Substitutions in a nanobody against a bacterial thioredoxin

The target is thiol reductase thioredoxin from Gammaproteobacteria.

Target sequence: MTTGYPDFNPDYRDDAPTIVDVEAWAGYAILEFGASWCGHCLSAEPVIKNVLVDHPQLPHIRIADGRGKKLGRLFRVKLWPTLILLKDGQEIMRLVRPTRIAEVSDLLAVI

Starting nanobody (VHH), numbered sequentially: EVQLVESGGGLVQAGGSLRLSCVASGIISSTHFMAWYRQPPGNERDWVATIIGSITFYADSVKGRFTVSRDNAKNTLYLQMNSLEPEDTATYYCWDYYHKIWGQGTLVTVSS

The two are predicted to dock like this:
């Protein structure tokens, strides 16, 4: 069994993909918007990791968000962390500030 | 339907380099996430690197030493491994997230 987190996306990236890039992606992926210093992000991390260990081959990309960050603005991210489930580059579901494993499991249930 | 075949593994001395190839029998697209994983002897399979379009991601343990790339005309994913260490000894697998398939693996042994 593989571990797909956190080695796949250990930090929030400042060099985010463009919306055109994202919209071209095929298959499922999770974008997580937040910041490494954010308390809610830190609290959510073990909850998210607990679920993602069962989905090691699901792409998970952590994107730094904040004032002036275009990708987070285009996805209308308001609170951190926000997880967005993409299918073929399109948002099909989102989860804001998860606190429970069940919430993250429910996000992935459609896969 | 799509199959992935890795090659390029072998025995190499520490500090050396190897280039792994993963050839797909079907078409792989720059819009597909593709990845390299490795399984050290007696351990779980660990993520190494992922590529989507021109965007690449690396595990901390390989940053600065390994480079993932693709040549879509050849339907091939590459992993350039430099400054190899004994801890890099593993069977290396390519993974296609879209088709949800693994390659058969290629063994890399790094001797001290």
């Amino acid at each position: 069994m593989t571990t797909g987190y956190p080695d796949f996306n250990p930090d929030y990236r400042d060099d985010a993909p463009t919306i055109v890039d994202v919209e071209a992606w095929a298959g499922y992926a999770i974008l997580e918007f937040g910041a490494s210093w954010c308390g809610h992000c830190l609290s959510a991390e073990p909850v998210i990791k607990n679920v993602l260990v069962d989905h090691p081959q699901l792409p998970h990309i952590r994107i730094a968000d904040g004032r002036g960050k275009k990708l987070g603005r285009l996805f209308r991210v308001k609170l951190w962390p926000t997880l967005i489930l993409l299918k073929d580059g399109q948002e099909i579901m989102r989860l804001v500030r998860p606190t429970r494993i069940a919430e993250v499991s429910d996000l992935l249930a459609v896969i | 339907e799509v199959q992935l075949v890795e090659s390029g593994g072998g025995l190499v001395q520490a500090g050396g380099s190897l280039r792994l190839s993963c050839v797909a029998s079907g078409i792989i697209s720059s819009t597909h996430f593709m990845a390299w994983y490795r399984q050290p002897p007696g351990n779980e399979r660990d993520w190494v690197a992922t590529i989507i379009g021109s965007i690449t991601f690396y595990a901390d343990s390989v940053k600065g030493r390994f480079t993932v790339s693709r040549d879509n005309a050849k339907n091939t994913l590459y992993l350039q491994m430099n400054s190899l260490e004994p801890e890099d000894t593993a069977t290396y697998y390519c993974w296609d997230y879209y088709h949800k398939i693994w390659g058969q693996g290629t063994l890399v042994t790094v001797s001290s």

Every structure and outcome here is a computed prediction, not a laboratory measurement.

Step 1, F33L/A59S in the binder, is predicted to destabilize the complex severely. In CDR1, F33 rests against target W25, A29, P59 and I61, while A59 in CDR2 has no stable contact. The variant cannot be placed reliably. Leucine may cover that hydrophobic patch too poorly, though the two substitutions are not separated here. The starting design remains the parent sequence.

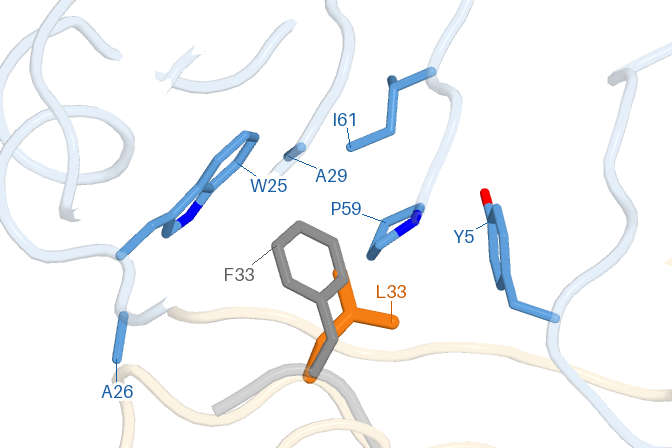
F33L, with the old side chain in gray, the new in orange, and target residues including W25, A29, P59 and I61 in blue. In every panel, a dashed line is a polar contact in that particular model; a bond that most other predictions lack is treated as absent in the text.

Step 2, Y58N/Y98G, is expected to hurt badly. Y58 in CDR2 makes no lasting contact, but Y98 in CDR3 lies against target A26 and G27. No dependable binding mode emerges. Glycine removes the ring and may loosen the loop, although either substitution could be responsible.

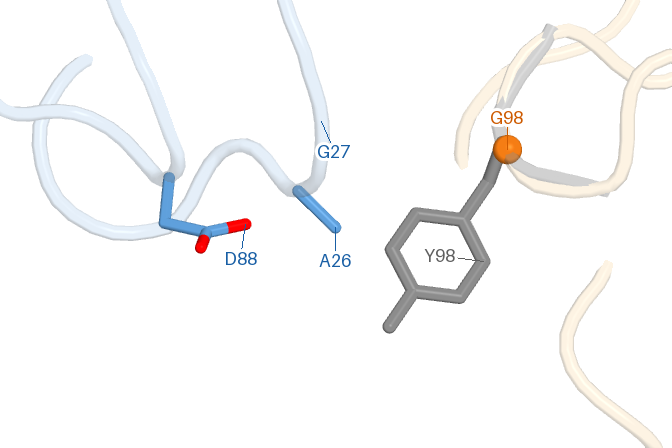
Y98G, overlaid on the parent's pose, near target A26 and G27.

Step 3, F33V, underperforms greatly in silico, with no convincing placement on the target. Valine is hydrophobic but short and branched, and probably cannot span target W25, A29, P59 and I61 as the phenyl ring does.

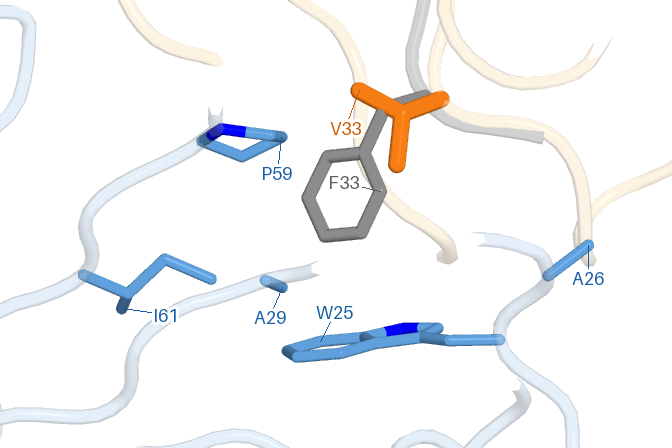
F33V beside target W25, A29, P59 and I61.

Step 4, T31S/F33W, is predicted to bind more tightly and becomes the parent sequence. W33 meets the same target residues as F33, and its larger indole plausibly covers them more fully. Also in CDR1, S31 gives up threonine's contact with target W25 but keeps the contact with A24 and the backbone hydrogen bond to A26. Elsewhere, binder I55 gains target I61, binder W47 trades target F8 for P6, and binder T50 also loses F8. This step alone cannot divide the credit.

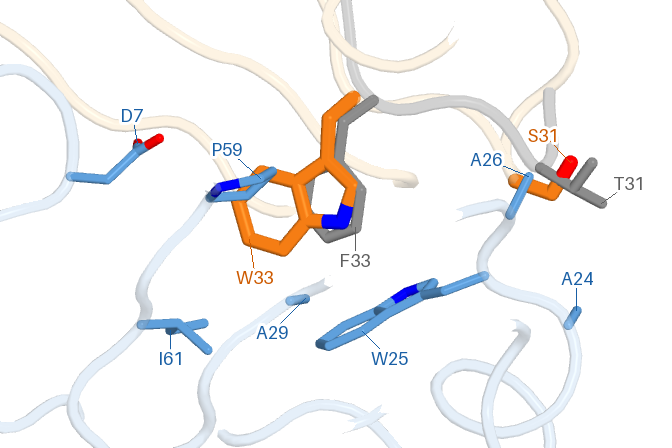
T31S/F33W with target A24, W25, A26, A29, P59 and I61.

Step 5, F57Y, leaves predicted binding about the same and is not kept. This CDR2 ring still touches target R13 and I61, and adds P10. The binder shifts, so that its S31 donates a hydrogen bond to the target A24 backbone and its I55 exchanges target I61 for D21. The new contacts bring no evident net benefit.

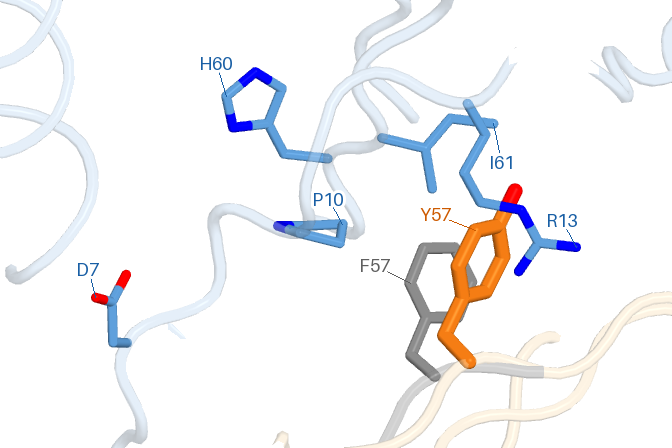
F57Y near target P10, R13 and I61.

Step 6, T50V, is predicted to stabilize the complex and is carried forward. Threonine at this CDR2 position has no persistent contact in the parent, whereas valine sits against target F8. Replacing a hydroxyl with a methyl keeps the shape and likely offers that ring a better nonpolar surface. As the pose adjusts, binder W33 and W47 also reach F8, and binder S31 gains a hydrogen bond to the target A24 backbone. Binder W47 and I55 release target P6 and I61, respectively.

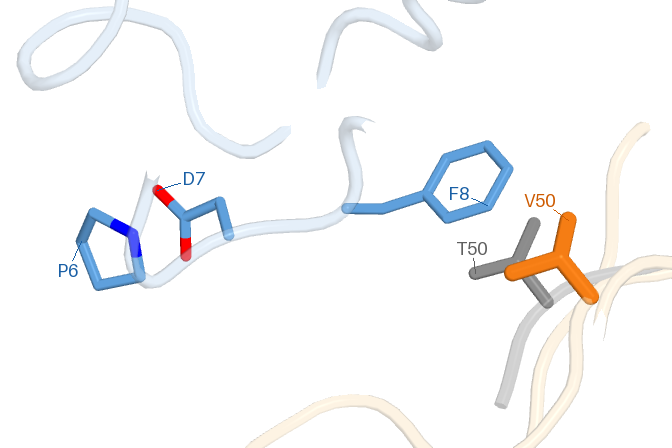
T50V alongside target P6, D7 and F8.

Step 7, Y97F, performs on a par with the parent in silico. The CDR3 ring keeps target Q57 and P59 and picks up F8. The tyrosine hydroxyl appears dispensable, but removing it offers no clear advantage, so Y97 stays.

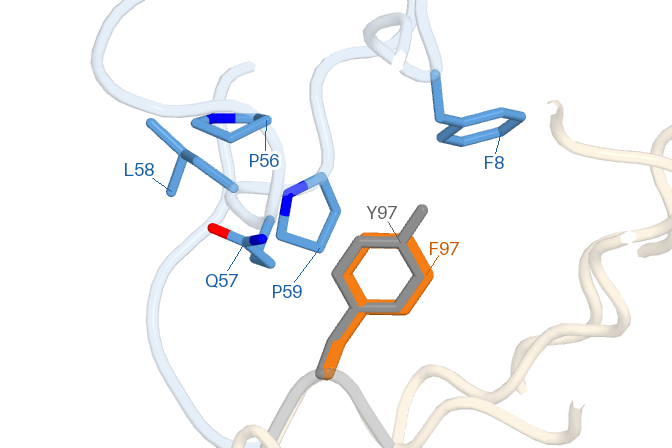
Y97F with target F8, Q57 and P59.

Step 8, S31D/F57L, is predicted to bind far more weakly. In the parent, S31 forms hydrogen bonds with the backbone of target A24 and A26, and F57 now touches target F8, P10, R13 and I61. The variant has no trustworthy pose. Aspartate may sit poorly beside a backbone carbonyl, and leucine lacks the flat aromatic face. Either could explain the loss.

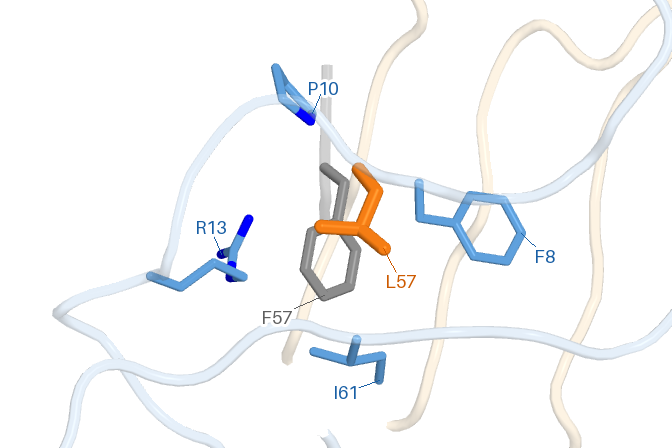
F57L among target F8, P10, R13 and I61.

Step 9, F57Y/H99R, outperforms the parent sequence in silico and replaces it. Y57 contacts target F8, P10, R13 and I61, just as F57 does, and neither histidine nor arginine at CDR3 position 99 steadily touches the target. The contacts do not explain the gain. F57Y was neutral in step 5, but on a different parent, so H99R cannot take sole credit.

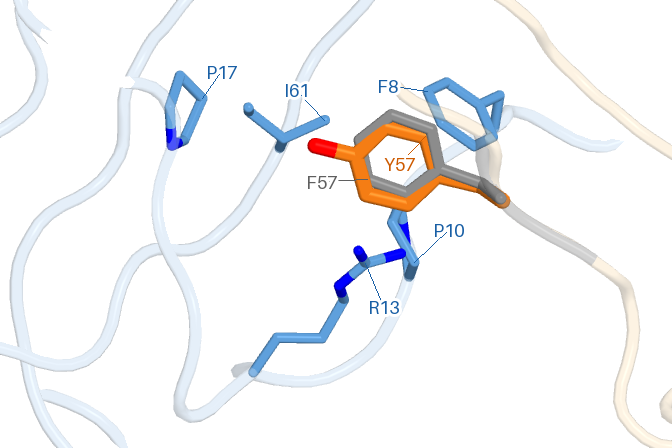
F57Y surrounded by target F8, P10, R13 and I61.

Step 10, W33V/Y57L, is expected to hurt severely. It removes two rings: W33, against target F8, W25, A29, P59 and I61, and Y57, against target F8, P10, R13 and I61. The variant's placement is uncertain, plausibly because the smaller side chains leave both adjoining patches underfilled.

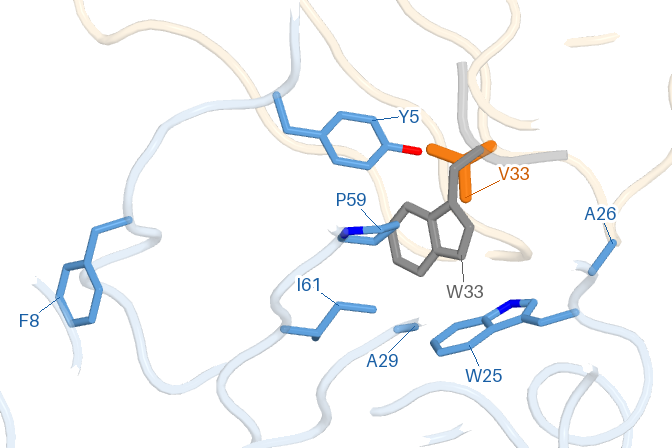
W33V facing target F8, W25, A29, P59 and I61.

Step 11, S31T/W33F, is predicted to destabilize the complex greatly. With both starting residues restored, T31 touches target A24 and W25 and keeps the backbone bond to A26, but lacks serine's hydrogen bond to A24. F33 retains all of tryptophan's partners except target F8. Either lost interaction could matter.

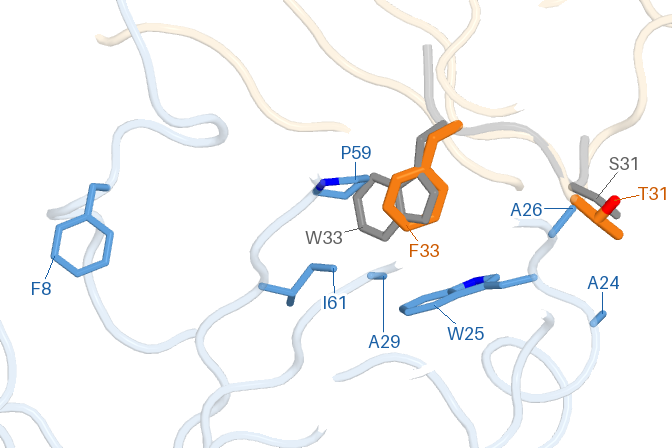
S31T/W33F with target F8, A24, W25, A26 and P59.

Step 12, Y57S/Y98F, underperforms by a wide margin in silico, and no reliable pose is found. Serine is probably too small and polar to replace a ring lying against target F8, P10, R13 and I61. Y98F keeps the ring that meets target A26 and G27 in the parent, so it seems milder, but its own effect is unknown.

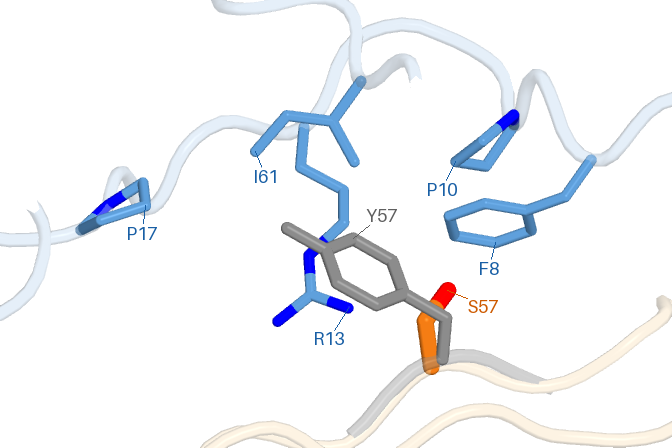
Y57S, overlaid on the parent's pose, near target F8, P10, R13 and I61.

Step 13, Y57V/Y98F, is predicted to bind much more weakly. The same two tyrosines are replaced, and again the binding mode is unresolved. Valine does not rescue what serine could not, suggesting that binder position 57 needs breadth as well as hydrophobicity. Both variants carry Y98F, however, which may contribute.

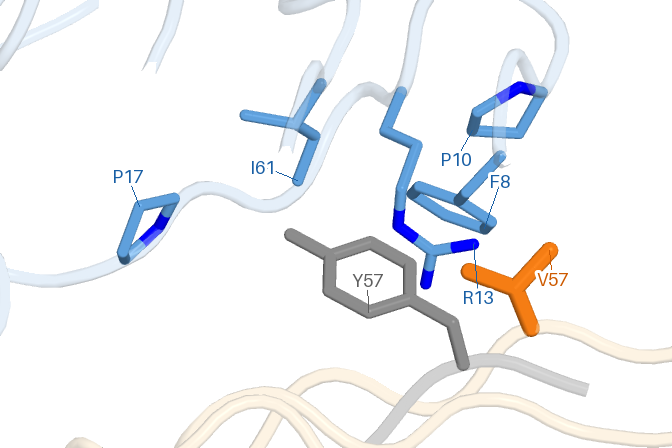
Y57V beside target F8, P10, R13 and I61.

Step 14, W33L/I55E, is expected to hurt a great deal and yields no dependable pose. Leucine shrinks the side chain covering the patch around target W25. Glutamate adds a negative charge where I55 in CDR2 touches target P17 and D21, and might repel that aspartate. The two effects cannot be separated.

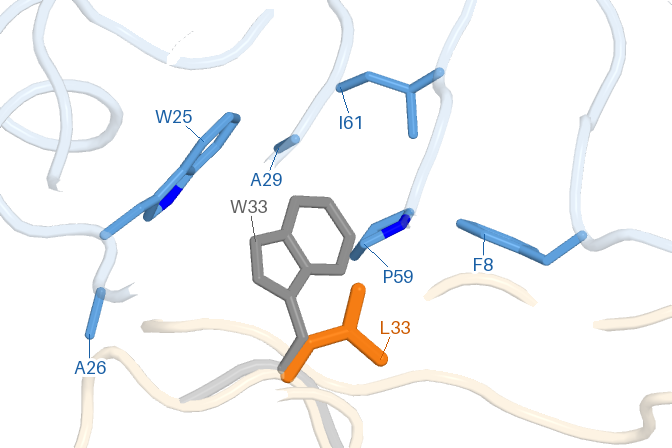
W33L, overlaid on the parent's pose, with target F8, W25, A29, P59 and I61.

Step 15, W33F, strongly underperforms in silico. Phenylalanine keeps target W25, A29, P59 and I61 but misses F8. Binder S31 also loses its hydrogen bonds to target A24 and A26, and binder I55 loses target D21, while binder I52 gains target I61. This single substitution isolates the value of tryptophan in this parent. The indole probably bridges target F8 and W25 and helps seat CDR1.

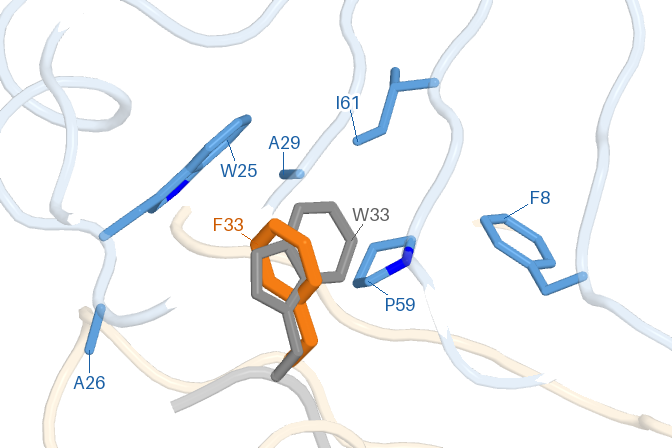
W33F among target F8, W25, A29, P59 and I61.

Step 16, I52H/K100W, is predicted to destabilize the complex markedly. In the parent, I52 in CDR2 leans on target W25, and K100 in CDR3 has no consistent contact. The variant cannot be positioned with confidence. The more polar histidine may suit that target ring poorly, or the bulky new tryptophan may disturb CDR3.

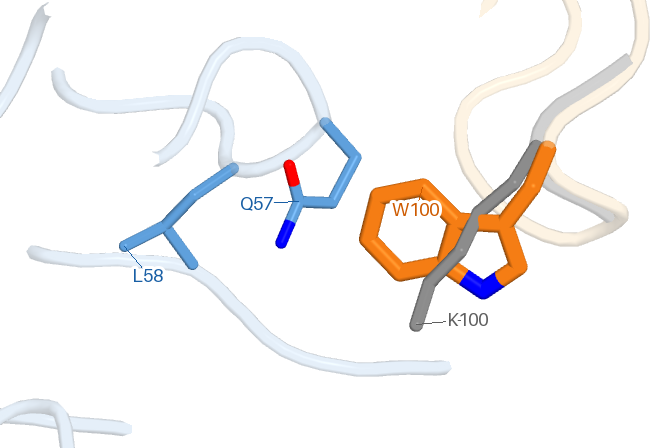
K100W, overlaid on the parent's pose, near target Q57 and L58.

The best design comes from step 9. It carries T31S/F33W/T50V/F57Y/H99R, has a confidently modelled interface, and is predicted to bind far more tightly than the start.

Final sequence: EVQLVESGGGLVQAGGSLRLSCVASGIISSSHWMAWYRQPPGNERDWVAVIIGSITYYADSVKGRFTVSRDNAKNTLYLQMNSLEPEDTATYYCWDYYRKIWGQGTLVTVSS

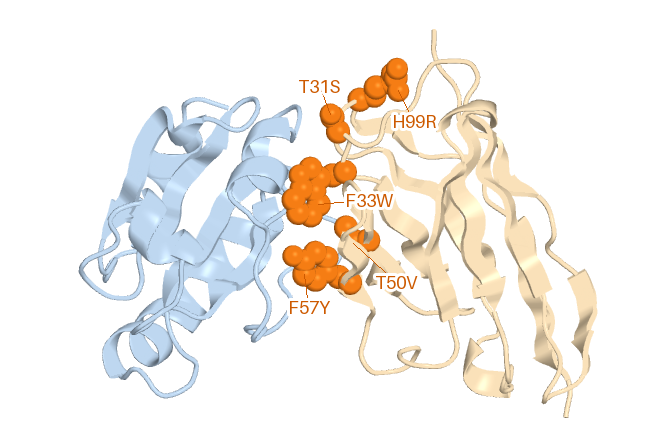
The final complex, with the target in pale blue, the binder in pale orange, and side chains that differ from the start as orange spheres.

The predictions favor a binder that lays broad aromatic side chains over the target surface formed by F8, W25, A29, P59 and I61. The clearest preference is tryptophan at binder position 33, where even phenylalanine falls far short. Position 50 favors nonpolar valine over threonine beside target F8. Position 57 accepts tyrosine or phenylalanine against target F8, P10, R13 and I61, and position 97 accepts either against target Q57 and P59.

Around this core, the favored design uses a small serine at 31 to hydrogen-bond with the target backbone, isoleucines at 52 and 55 against target W25 and P17, and tyrosine at 98 over target A26 and G27, though none was varied alone. Binder T56 adds a backbone hydrogen bond to target R13, binder W95 meets target Q57, and framework R45, D46, W47 and W102 together cover target Y5, P6 and F8.

The predictions argue most firmly against shrinking binder position 33. On the weaker evidence of paired substitutions, they also discourage removing the ring at 57 or 98, placing acidic residues at 31 or 55, and making position 52 polar.